Engineer: The target is a putative N-acetyltransferase from Ripduovirus RP12: MDIIRLSHEESSGILVQARQFLTGLTHFYPGFDHWFANKVVGSLDSIVLVAMEKNCLAGIALGKVGIEPKLRCVRVHDDLQGSGLGLKLIDRMLSHLESETPHCTVAEEMMHDYSRAFVKRYGFRLSDVTKGEYRQNKLEYHWN

The starting minibinder is: EIEQIDEGVPLIKLKNGILIIVENDDPEGKIEYFIFVLYKDKTVKQYEVDEENLEEIEEILEETLEELSQ

Computed backbone of the complex, before any changes:
Amino acid sequence: MDIIRLSHEESSGILVQARQFLTGLTHFYPGFDHWFANKVVGSLDSIVLVAMEKNCLAGIALGKVGIEPKLRCVRVHDDLQGSGLGLKLIDRMLSHLESETPHCTVAEEMMHDYSRAFVKRYGFRLSDVTKGEYRQNKLEYHWN
Amino acid sequence: EIEQIDEGVPLIKLKNGILIIVENDDPEGKIEYFIFVLYKDKTVKQYEVDEENLEEIEEILEETLEELSQ
């Protein structure tokens, strides 16, 4: 299992797999496809990490460097849920972001799943709760 | 006073802030709950609840609910 950072000049092949891999995120973030195409692909401040097993995408992490570093997305293949790959992707992303506590948001449905790792492994702190940011009448939990 | 509950995570909005209780589903973990308090002034407090500190945390929650209600 190799975790690699995609170059800013990476084109079609792996990015097509990545977009397809992330298709389920439109449930939580309706503008995801547009956002990915415009804010991630080719962006100099974006970091894309992919976990590859025998040329197949096993997981992905998205982040943003800068004054306010961000952990944007972590997704692991359904067959590898609970394998620790998600934690490895986050660990590697934090190193690339050069931040122990980047800003991130969690949809209300996922708050339960992420809270233990965020508090115990990473030392993240809840910083805000907003309503309607991405979906009408849904809460977003802001960390760091 | 309870103004809002999200899906699966109790959230209590009061006059001076928000109290959030997250149940820990990991059967291998010793921590049963995380409690987050977000005050209007952006102050944040976090607590980890287990069998050993439950009574202490209950006392903290009583004081916290009073503070959030002012």

Analyst: All structures and binding outcomes here are computed predictions, not measurements.

Engineer: The first round is Phe34Tyr, in the binder's third strand, where the ring lies against the target's Ser115, Arg116, Val119 and Lys120. What happens?

Analyst: Predicted affinity falls, so the starting design remains the current lead. The variant cannot be placed reliably; perhaps this site accommodates an added hydroxyl poorly.

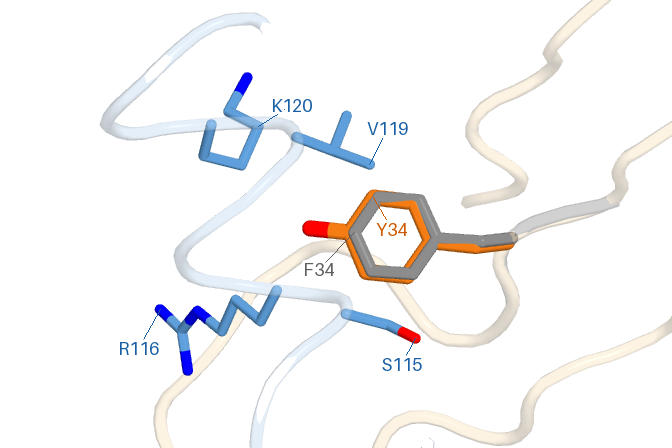
Phe34Tyr, with the old side chain gray, the new one orange, and target Ser115, Arg116, Val119 and Lys120 blue. These views use one predicted model apiece and draw its polar contacts as dashes; the text goes by what most predictions agree on, which may be fewer bonds.

Engineer: What about Val9Ile with Ile31Ala? The loop valine touches target Met111 and His112, and the strand isoleucine touches Lys120.

Analyst: The ranking holds about level, and neither is kept. Ile9 retains the same partners, while Ala31 loses contact. Binder Glu32 gains a salt bridge to target Lys120 as binder Asp26 loses one to Arg116, possibly an even trade.

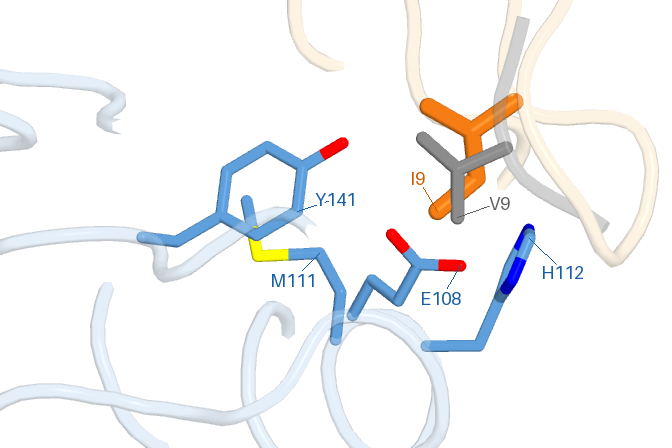
Val9Ile beside target Glu108, Met111, His112 and Tyr141.

Engineer: Next are two loop changes, Gln4Leu and Asp50Val. Gln4 rests on target Leu139, and Asp50 has no consistent partner.

Analyst: Predicted binding is essentially unchanged, so the current lead stays. Neither new residue engages the target, suggesting that Gln4's contact is dispensable.

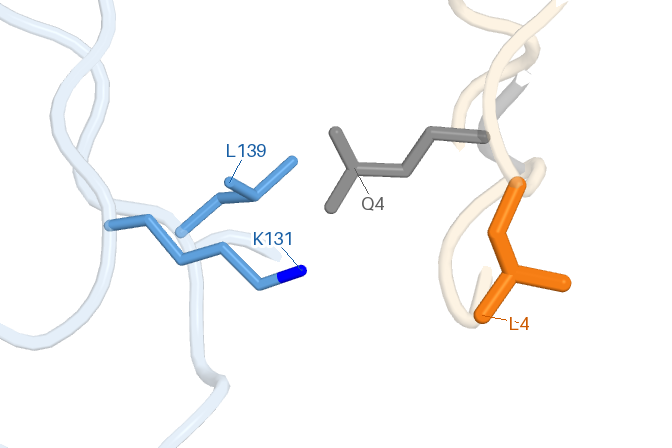
Gln4Leu with target Lys131 and Leu139.

Engineer: And Asp26Tyr with Phe36Val? On strand two, Asp26 forms a salt bridge with target Arg116. On strand three, Phe36 meets target Met111, Val119, Leu126 and Trp143.

Analyst: The calculation strongly disfavors the pair, and it is dropped. No dependable binding arrangement emerges. Either the lost charge or reduced coverage of that hydrophobic patch could be responsible.

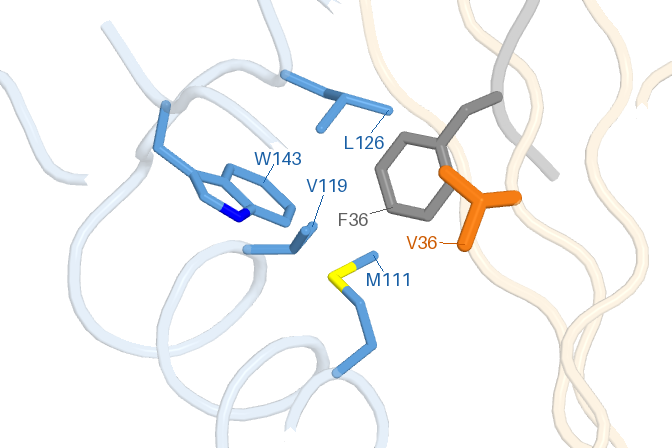
Phe36Val with target Met111, Val119, Leu126 and Trp143.

Engineer: How do Asp25Glu and Gly29Tyr fare? On neighboring strands, Asp25 contacts target His112 and Gly29 grazes Arg116.

Analyst: They rank about the same and are set aside. Tyr29 lies against target Arg116 and hydrogen-bonds to it, while Glu25 only brushes His112. An added contact need not bring a net gain.

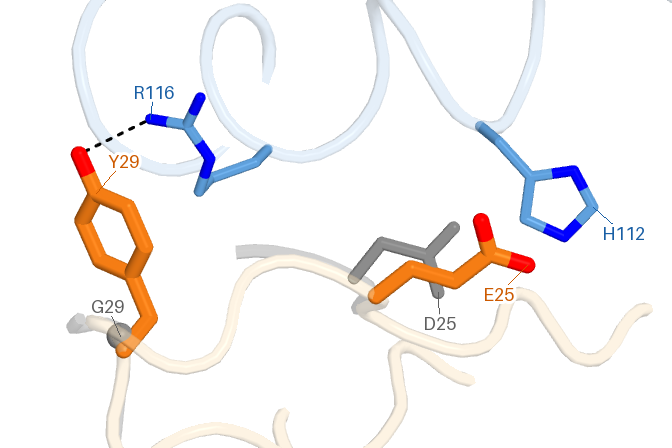
Gly29Tyr and Asp25Glu with target His112 and Arg116.

Engineer: Ile20Phe changes a second-strand residue that sits against target Tyr141. What follows?

Analyst: Predicted affinity falls sharply, so isoleucine stays. The binder's placement becomes uncertain, possibly because the larger, rigid ring does not fit.

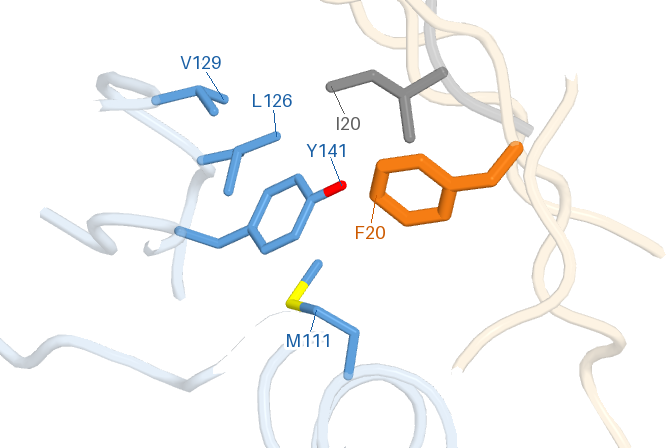
Ile20Phe with target Met111, Leu126, Val129 and Tyr141.

Engineer: Now Glu7Gln joins Asp25Glu. Loop residue Glu7 sits near the target's similarly charged Glu109, and Asp25 touches His112.

Analyst: This ranks higher and becomes the current lead. Gln7 skims target Glu108, and Glu25 has no stable contact. Binder Glu32 forms salt bridges with target Arg116 and Lys120, while binder Asp26 releases Arg116. Reduced repulsion is a plausible reason, though neither change is tested alone.

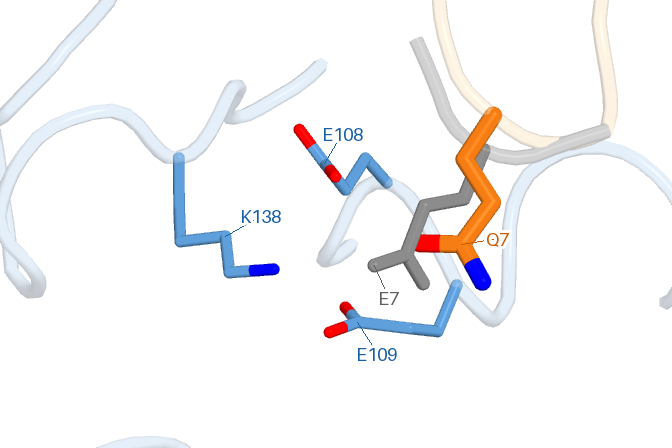
Glu7Gln with target Glu108, Glu109 and Lys138.

Engineer: What of Asn24Thr with Gln46Lys? Asn24, on strand two, lightly touches target His112, Ser115 and Arg116. Gln46, on strand four, lies against target Arg125 and hydrogen-bonds to the backbone of Phe124 and Leu126.

Analyst: The modelled interface deteriorates badly, and both are discarded. There is no trustworthy complex to inspect. Glutamine's amide both donates and accepts hydrogen bonds, whereas lysine only donates, which may matter, although Asn24Thr could contribute.

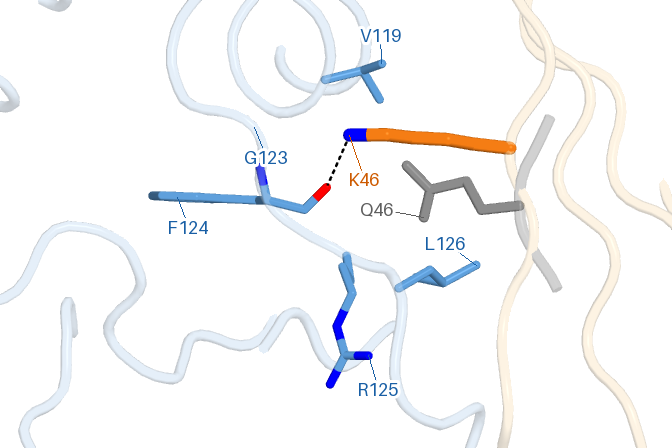
Gln46Lys with target Phe124, Arg125 and Leu126.

Engineer: Phe34Trp returns to the ring contacting the target helix from Ser115 to Lys120. How does it compare?

Analyst: It ranks far lower and is not kept. As with tyrosine, the docking is unresolved, suggesting little room beyond a phenyl ring.

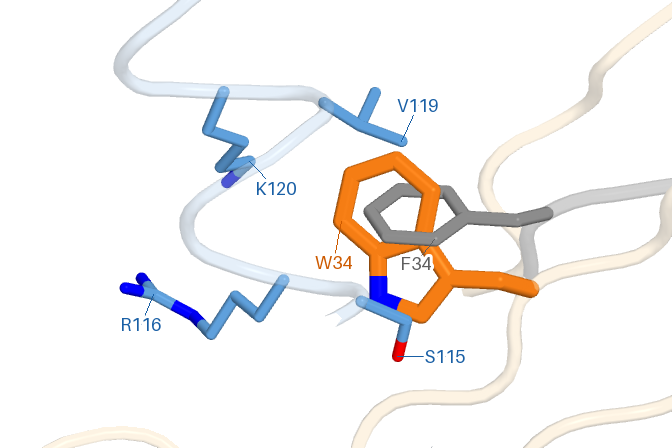
Phe34Trp with target Ser115, Arg116, Val119 and Lys120.

Engineer: Then come Gly8Asn and Val22His. The loop glycine has no regular partner, and the strand valine just reaches target Met111, His112 and Ser115.

Analyst: Together they are predicted to strengthen binding, and both carry forward. His22 settles against target His112 and Ser115, hydrogen-bonding to the serine, while Asn8 grazes Glu108 and Glu109. Histidine may better fill this partly polar spot, but the credit belongs to the pair.

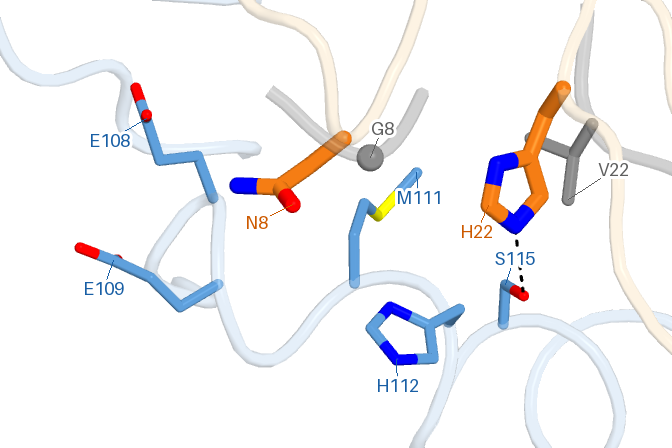
Val22His and Gly8Asn with target Glu108, Glu109, Met111, His112 and Ser115.

Engineer: And Pro27Gln with Gln46Arg? The loop proline leans on target Arg116, and Gln46 still bonds to the target backbone at Phe124 and Leu126.

Analyst: Predicted affinity falls steeply, leaving the current lead in place. No convincing placement appears. Losing the amide, adding positive charge near target Arg125 or loosening the loop could each contribute.

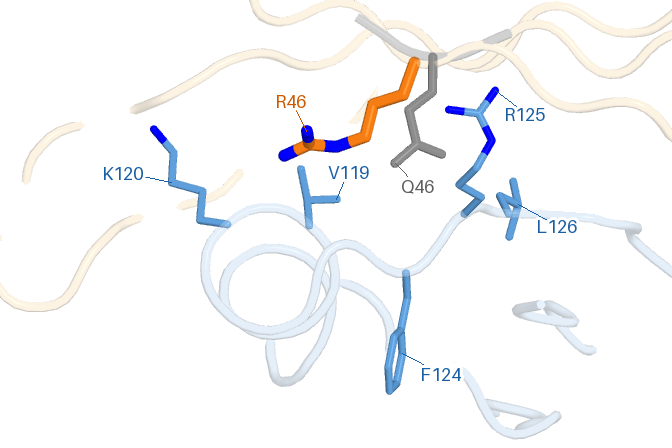
Gln46Arg overlaid on the earlier design's pose, with target Phe124, Arg125 and Leu126.

Engineer: This round pairs Phe36Val with Glu48Leu. Phe36 contacts target Val119, Leu126 and Trp143. Glu48, on strand four, touches Val119 and forms a salt bridge with Lys120.

Analyst: The design ranks lower and is dropped. The binder shifts, with Val36 meeting target Leu126 and Tyr141, and Leu48 meeting Arg116, Val119 and Lys120. The salt bridge is gone, and binder His22 loses target Ser115. Both Val36 variants lose ground, hinting that the ring matters without isolating it.

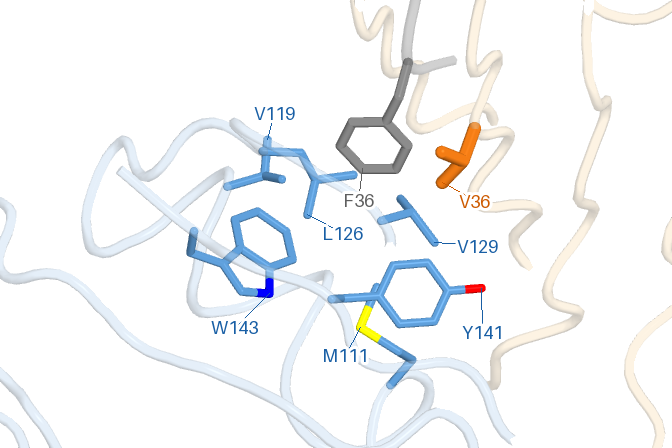
Phe36Val with target Val119, Leu126, Tyr141 and Trp143.

Engineer: What does Leu38Val do? This third-strand leucine covers target Leu126, Asp128 and Val129.

Analyst: It is predicted to weaken binding, so leucine remains. Valine hardly reaches those residues and is probably too short. A new salt bridge from binder Lys42 to target Asp128 apparently cannot compensate.

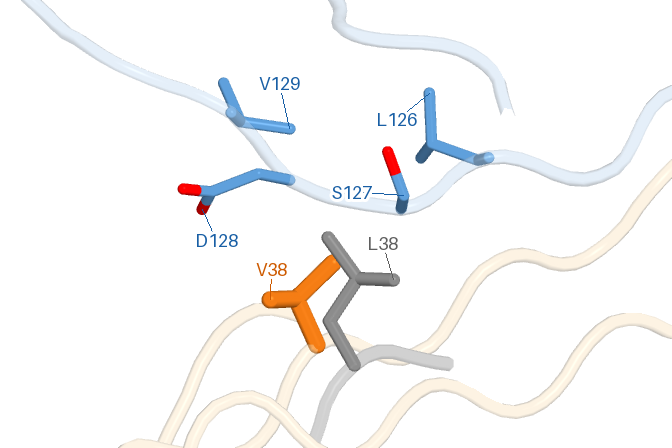
Leu38Val with target Leu126, Ser127, Asp128 and Val129.

Engineer: How about Phe34Asp with Gln46Val? Phe34 lies along the target helix around Val119, and Gln46 bonds to the target backbone on either side of Arg125.

Analyst: They are heavily disfavored by the calculation, and neither is retained. The complex is poorly defined. Removing both a hydrophobic ring and a hydrogen-bonding amide plausibly explains this, but their shares are unknown.

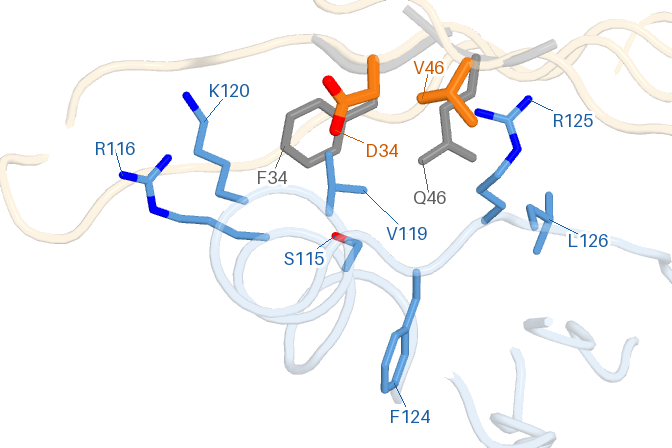
Phe34Asp and Gln46Val overlaid on the earlier design's pose, with target Val119, Lys120, Phe124 and Leu126.

Engineer: Val44Thr is on strand four, where valine touches target Ser127 and makes a backbone hydrogen bond to Arg125. What is the result?

Analyst: Predicted affinity rises, making this the current lead. Thr44 only brushes target Arg125, Leu126 and Ser127, so the contacts do not explain the gain.

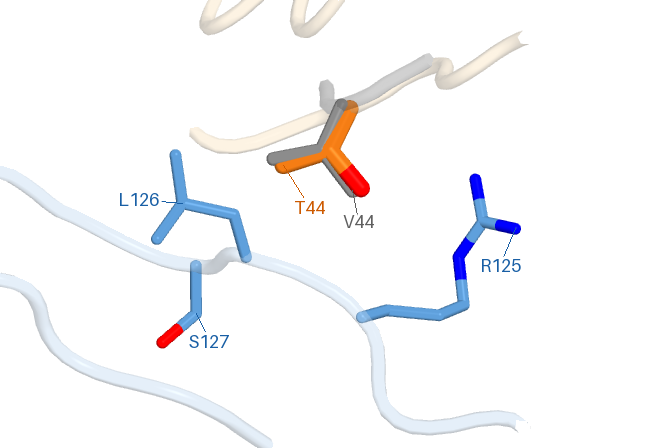
Val44Thr with target Arg125, Leu126 and Ser127.

Engineer: And the loop changes Glu1Gln and Asp6Ser? Glu1 has no lasting contact, while Asp6 puts negative charge near target Glu108.

Analyst: The modelled interface improves, and both join the current lead. Gln1 remains unengaged, but Ser6 hydrogen-bonds to target Glu108 and rests against Leu139. Exchanging repulsion for a hydrogen bond probably helps, though the changes are not separated.

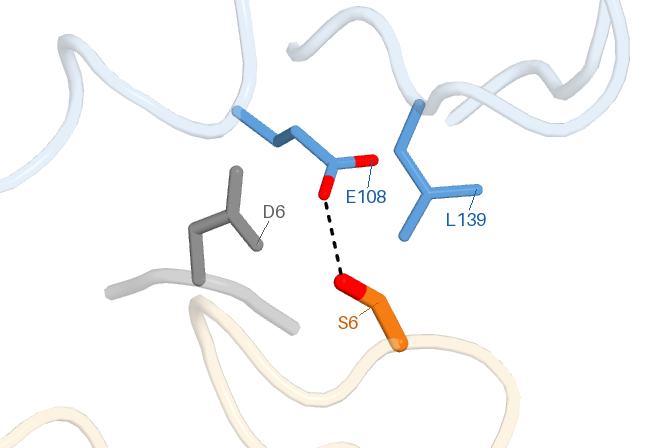
Asp6Ser with target Glu108 and Leu139, the old binder overlaid on the new pose.

Engineer: What about Ser6Ile with Glu25Asn? Ser6 has those contacts with target Glu108 and Leu139, and Glu25, on strand two, skims Arg116.

Analyst: That pair ranks lower and is discarded. Neither new residue holds a contact, and binder Ile5 loses target Lys131 and Leu139. The serine's hydrogen bond may have steadied the loop, though Glu25Asn could also matter.

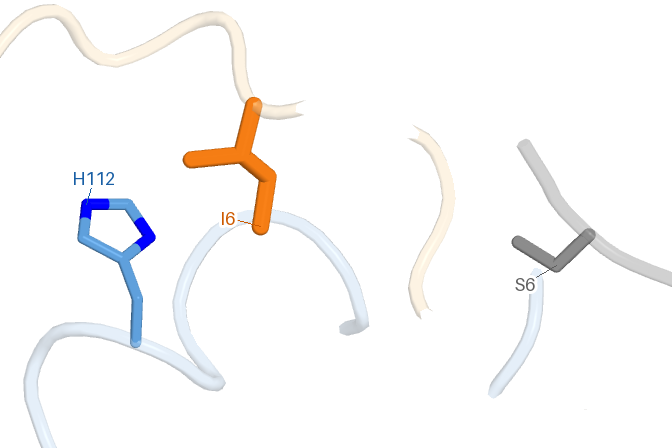
Ser6Ile with target His112, the old binder overlaid on the new pose.

Engineer: Which design is best overall?

Analyst: The one carrying Glu1Gln, Asp6Ser, Glu7Gln, Gly8Asn, Val22His, Asp25Glu and Val44Thr. It ranks far above the start, with a confidently predicted interface: QIEQISQNVPLIKLKNGILIIHENEDPEGKIEYFIFVLYKDKTTKQYEVDEENLEEIEEILEETLEELSQ

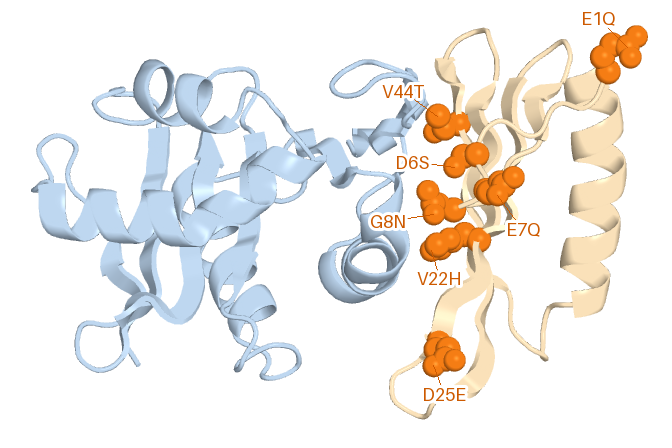
The final complex, with the target pale blue, the binder pale orange, and side chains differing from the start as orange spheres.

Engineer: What does this target want from a binder?

Analyst: The predictions favor a closely fitted hydrophobic center. Binder Phe34 lies on the target helix, Phe36 on Val119, Leu126 and Trp143, Ile20 on Tyr141, and Leu38 along Leu126 to Val129.

Around that center, they favor complementary polar groups. Binder Gln46 bonds to the target backbone, His22 bonds to target Ser115, and the binder's Glu32 and Glu48 pair with target Arg116 and Lys120. Neutral polar residues at binder positions 6 to 8 suit the target's acidic Glu108 and Glu109, and threonine is preferred to valine at 44.

Single changes argue against enlarging Phe34 or Ile20, or shortening Leu38. Paired changes suggest, less directly, avoiding a small residue at 36, the loss of Gln46's amide, and acidic side chains facing the target's acidic patch.